# Designing a minibinder against a YtxH domain-containing protein

Target sequence: MKKSLSIFILFMTMAMTMSMTSCRETTEDKTEDAIEDVKDGLEDAGDEIEDAADDVENEIDKATDTIS

Starting binder: SELEELKKKLKNILNKIISLQIFFNLIIDKFLDFIKNNGSPEEYYKYKKKLYIITIEFDKVINKLKKKVKKLFERVEEIEKKIAA

All structures and binding effects here are computed, not measured.

## Along the helical interface

Q: In round 1, binder L10, I27, I35 and L65 pack against target V56, M14/V38, T31 and I49/E50, respectively. Do L10I, I27L, I35L and L65I improve, impair or maintain predicted binding?

A: They likely impair it. Binder L27 and L35 lose steady contact, while I10 keeps target V56 and I65 meets target G46/I49. Shape seems to matter even between equally hydrophobic isomers. The starting binder remains the working design.

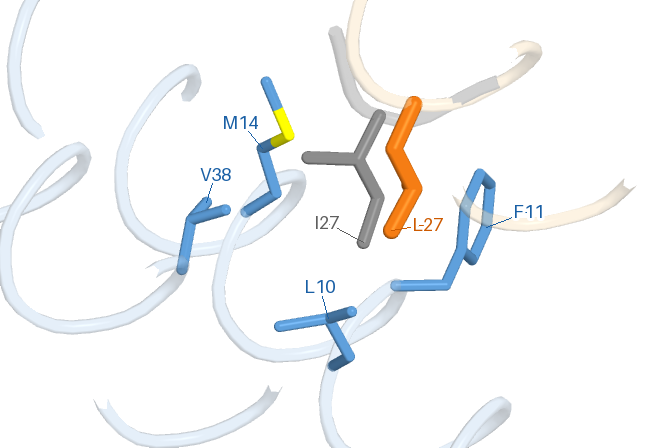
I27L near target F11, M14 and V38, with the old side chain gray, the new one orange and target residues blue. Each close-up shows one of several predicted models, with close polar atoms joined by dashes; the discussion ignores those that don't recur across predictions.

Q: Round 2 tries F31R, F58Q, K68F and V76I. The old residues touch target M18/A34/I35, L42, A53/D54/E57 and I60, respectively. Is the predicted binder better, worse or equivalent?

A: Far worse, with no reliable pose. Putting polar groups on hydrophobic patches and removing binder K68's salt bridges may both contribute.

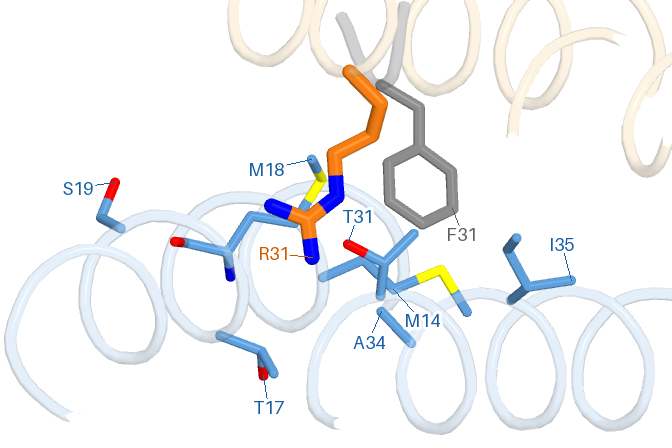
F31R overlaid on the earlier pose, near target M18, A34 and I35.

Q: Binder I27 packs against target M14/V38, and binder K50 forms a salt bridge with target E32. How does round 3's I27T/K50A variant fare in prediction?

A: It fares worse. Binder T27 meets target F11 instead, and A50 has no lasting contact. Alanine cannot pair with glutamate, a plausible cost on this acidic target.

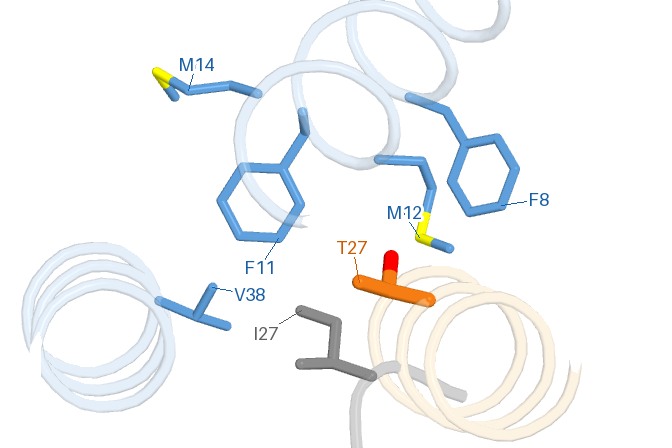
I27T near target F11, M14 and V38.

Q: Consider round 4's I13S, L26N, F31H and I79G. Binder L26 has no steady partner; I13, F31 and I79 touch target A52/A53, M18/A34/I35 and I67. Is predicted binding raised, lowered or preserved?

A: Lowered, and the pose changes. Binder S13 and H31 hydrogen-bond to target E48 and T31, G79 grazes target I60, and N26 stays unengaged. The new bonds apparently cannot replace the lost hydrophobic packing.

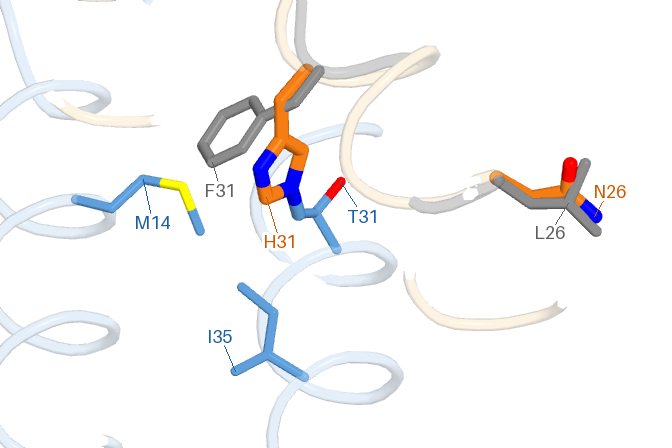
F31H and L26N near target M14, T31 and I35, with the old binder overlaid on the new pose.

## Around target E28 to L42

Q: Binder F23 touches target I7/L10/F11, F24 touches target L42, and E43 lies near target E28. Binder Y47 packs against target E28/T31/E32/I35, hydrogen-bonding to E32 and E28's backbone. Estimate the effect of round 5's F23T, F24M, E43S and Y47F.

A: Binding likely improves, and this becomes the working design. Binder S43 replaces a like-charge pairing with a hydrogen bond to target E28. Binder F47 keeps the ring's packing without the hydrogen bonds, M24 retains target L42, and T23 keeps only target L10. Relieved repulsion is a plausible reason, though no substitution is isolated.

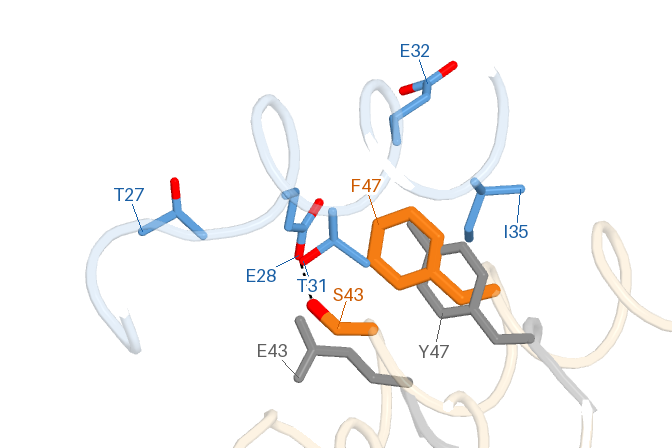
Y47F and E43S near target E28, T31, E32 and I35.

Q: Evaluate round 6's L6E, M24Y, F31Y and N38R. Binder L6, M24 and F31 touch target E59/I60, L42 and T17/M20/A34/I35/V38; binder N38 hydrogen-bonds to target R24. Better, worse or equivalent?

A: Predicted to be far worse, without a dependable pose. Binder E6 and R38 would each face a like charge, and the tyrosines may crowd hydrophobic sites.

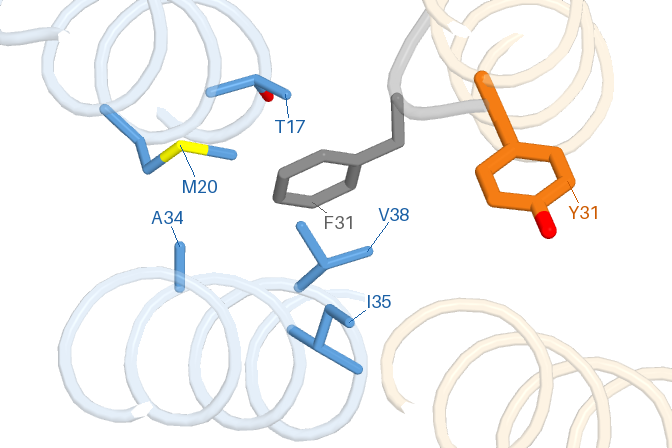
F31Y overlaid on the earlier pose, near target M20, A34, I35 and V38.

## Across both binder helices

Q: Binder L10 rests on target V56, and binder N38 hydrogen-bonds to target R24. How does round 7's L10Y/N38A variant compare?

A: It is predicted to fare far worse. Neither new residue holds a contact, and binder L51 loses target I35, although some packing forms elsewhere. Tyrosine may fit poorly beside the valine, and alanine cannot supply the side-chain hydrogen bond.

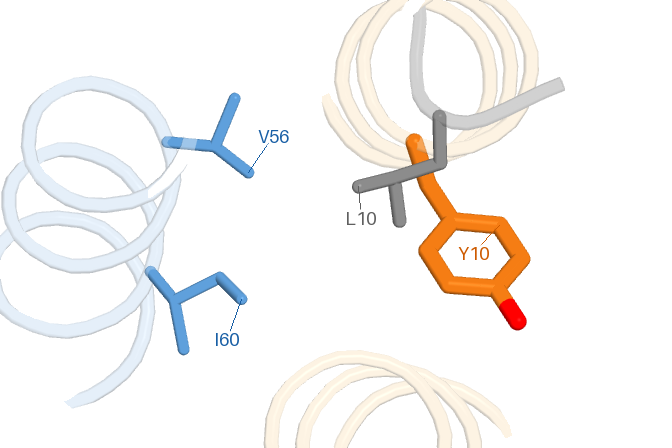
L10Y near target V56 and I60.

Q: Round 8 brings K9Y, F31L, L72Q and V76L. The old residues touch target V56/E59, T17/M20/A34/I35/V38, E57/I60 and I60, respectively. Do they raise, lower or preserve predicted binding?

A: They lower it. Binder Y9 keeps target V56 but loses the salt bridge to target E59, and L31 touches only target M16. Binder Q72 and L76 keep their partners. The lost charge pair or glutamine's polarity could be responsible.

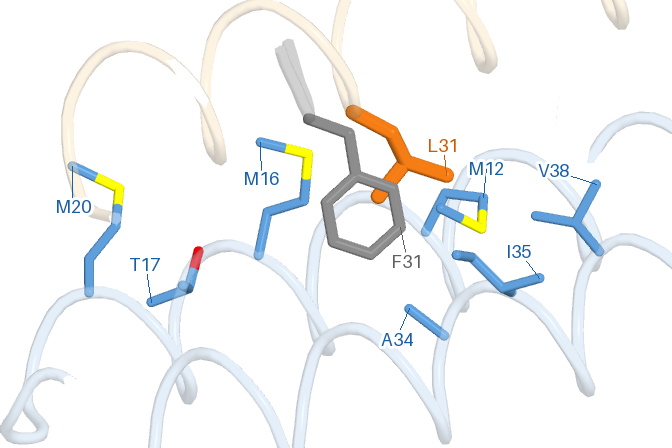
F31L near target M16, M20, A34 and I35.

Q: Binder K16, M24, F34 and L72 contact target I49, L42, M20/T21 and E57/I60, respectively. In round 9, do K16W, M24W, F34Q and L72W improve, impair or maintain binding?

A: They likely impair it severely, and no trustworthy pose emerges. Tryptophans may be too bulky for these closely packed helices.

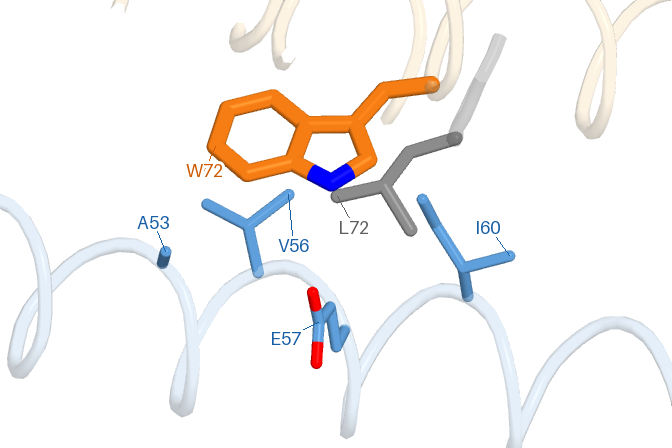
L72W near target A53, V56, E57 and I60.

Q: Evaluate round 10's K9Y, L20E, L51M and L72Q, at positions facing target V56/E59, A45/I49, I35 and E57/I60, respectively. Better, worse or equivalent?

A: A far worse predicted binder, whose placement is uncertain. K9Y and L72Q also appeared in round 8's milder decline, so suspicion falls on L20E, which would bury a charge against hydrophobic residues. The other differences prevent firm blame.

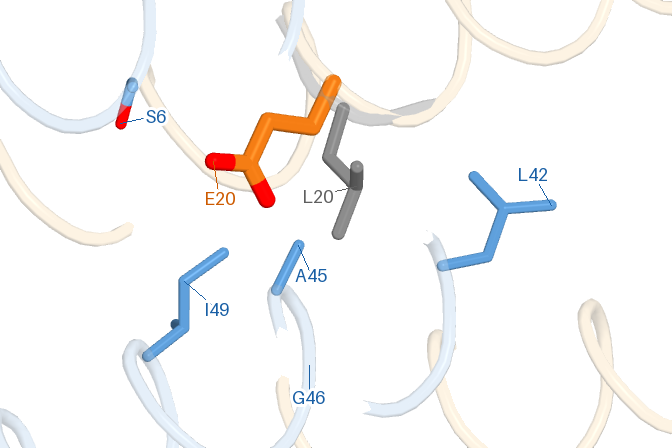
L20E overlaid on the earlier pose, near target L42, A45 and I49.

Q: Binder F31 covers target T17/M20/A34/I35/V38, and binder K50 pairs with target E32. How does round 11's F31R/K50Q variant fare?

A: Worse, by prediction. Binder R31 keeps only target A34, and Q50 packs against target I35 without a salt bridge. As in round 3, losing the lysine's charge may hurt, and arginine seems ill suited to this largely nonpolar patch.

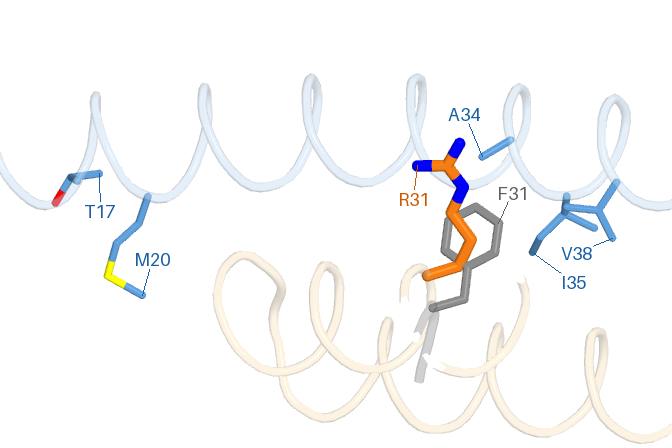
F31R near target M20, A34, I35 and V38.

Q: Consider round 12's E2F, L6F, F47L and K64Y. Binder E2 and K64 graze target A63 and E50; L6 and F47 pack against target E59/I60 and E28/T31/E32/I35. What happens to predicted binding?

A: It drops sharply, and the pose shifts. Binder F2 and F6 meet target E59, and Y64 brushes target M1, but L47 has no stable partner. Leucine may lack the ring's reach.

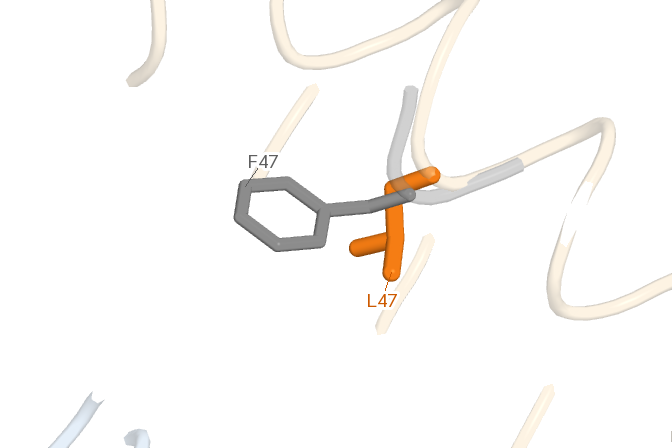
F47L, with the old binder overlaid on the new pose and no target residue close enough to draw.

## The middle of the interface and its edges

Q: Binder F31 spans target T17/M20/A34/I35/V38, and binder F58 touches target L42. Estimate whether round 13's F31L and F58V improve, impair or maintain binding.

A: They likely improve it, giving a new working design. Binder L31 touches target A34 and V58 keeps target L42. Binder M24 gains target V38 as I27 loses it, while K50 and I54 gain target I35. Smaller side chains may let the helices settle together. F31L also featured in round 8's decline, so its own contribution is unclear.

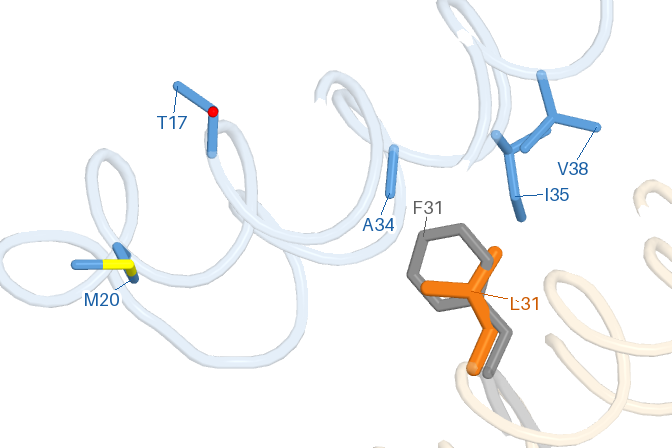
F31L near target A34, I35 and V38.

Q: Evaluate round 14's E2L, I17Y, M24Y and F34Y. Binder E2 grazes target A63; I17, M24 and F34 touch target I49, V38/L42 and T27. Better, worse or equivalent?

A: Far worse in prediction. The substituted positions keep their partners, though binder L31 loses target A34. These contacts do not explain so large a drop.

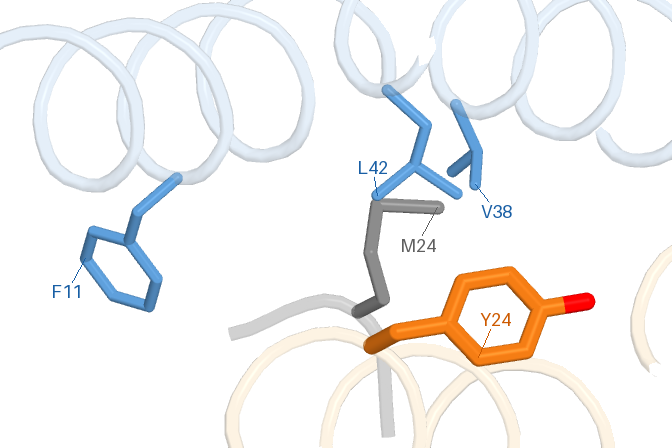
M24Y near target F11, V38 and L42.

Q: Binder L6, F34 and F47 touch target E59/I60, T27 and E28/T31/E32/I35, while I79 skims target I60/T64/I67. How do round 15's L6E, F34L, F47R and I79Q fare?

A: They are expected to fare worse. Binder R47 forms salt bridges with target E28/E32, but E6 sits by like-charged target E59. Binder L34 meets target M20, and Q79 grazes target T64. Repulsion and lost packing elsewhere may outweigh the new bridges.

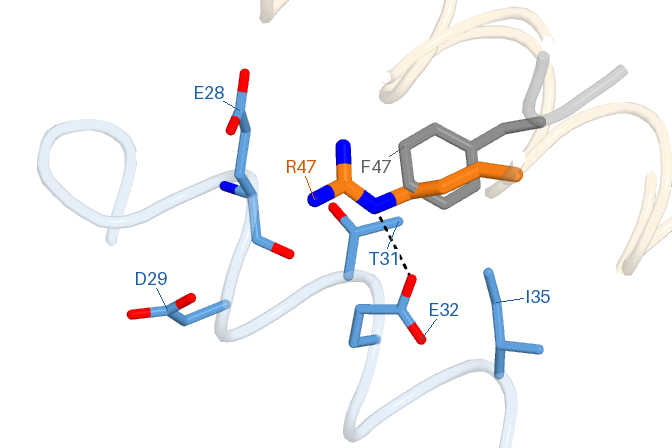
F47R near target E28, T31, E32 and I35.

Q: Binder L6 packs against target E59/I60, and binder E57 just reaches target L42. Do round 16's L6Y and E57K raise, lower or preserve predicted binding?

A: They lower it. Binder Y6 adds target A63 and a hydrogen bond to target E59's backbone, and K57 pairs with target E43. Binder M24 and L31 lose target V38 and A34, but other packing forms, so the cause is unclear.

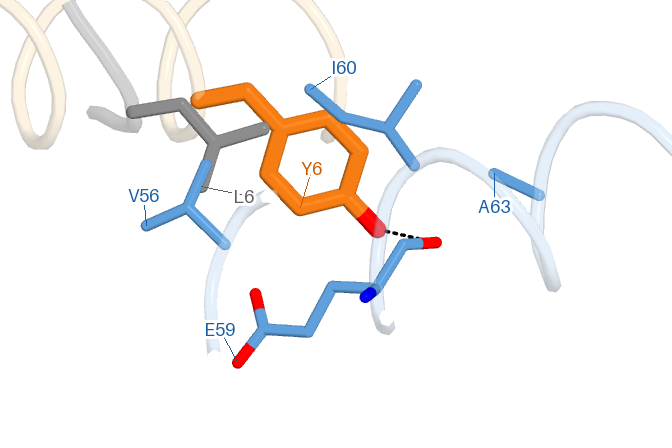
L6Y near target E59, I60 and A63.

## What the target wants

The best design comes from round 13 and carries F23T, F24M, F31L, E43S, Y47F and F58V. It is predicted to bind far better than the start, with a confidently modelled interface.

Final binder: SELEELKKKLKNILNKIISLQITMNLIIDKLLDFIKNNGSPESYYKFKKKLYIITIEVDKVINKLKKKVKKLFERVEEIEKKIAA

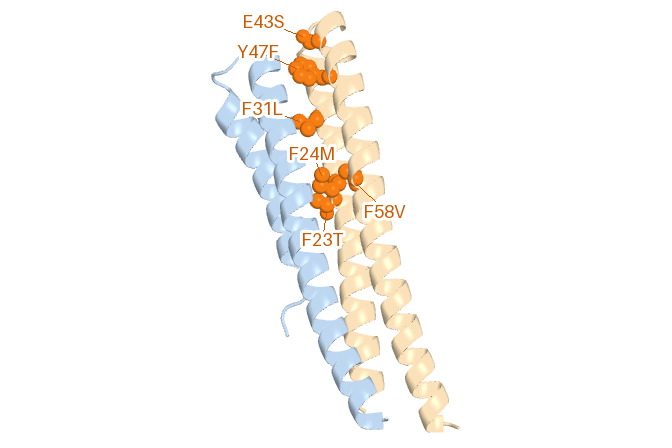
The final complex, with the target pale blue, the binder pale orange and changed side chains as orange spheres.

The predictions favor moderately sized hydrophobic side chains along target A34, I35, V38, L42, I49, V56 and I60. Binder L6, L10, I13, I17, L20, M24, L31, L51, I54, V58, L65, L72 and V76 supply them, with a phenylalanine ring at 47 spanning target E28 to I35.

Along the target's acidic edges, they favor small, neutral binder S43 beside target E28, and positive partners: binder K9, K46, K50, K64/K68 and R75 for target E59, E28, E32, E50/D54 and D61, respectively.

They disfavor glutamate at binder 6 or 20, polar side chains at 31, bulky aromatics at 6, 10 or 24, and loss of K50. Since substitutions always came in groups, these preferences are inferences, and new hydrogen bonds or salt bridges alone do not ensure better predicted binding.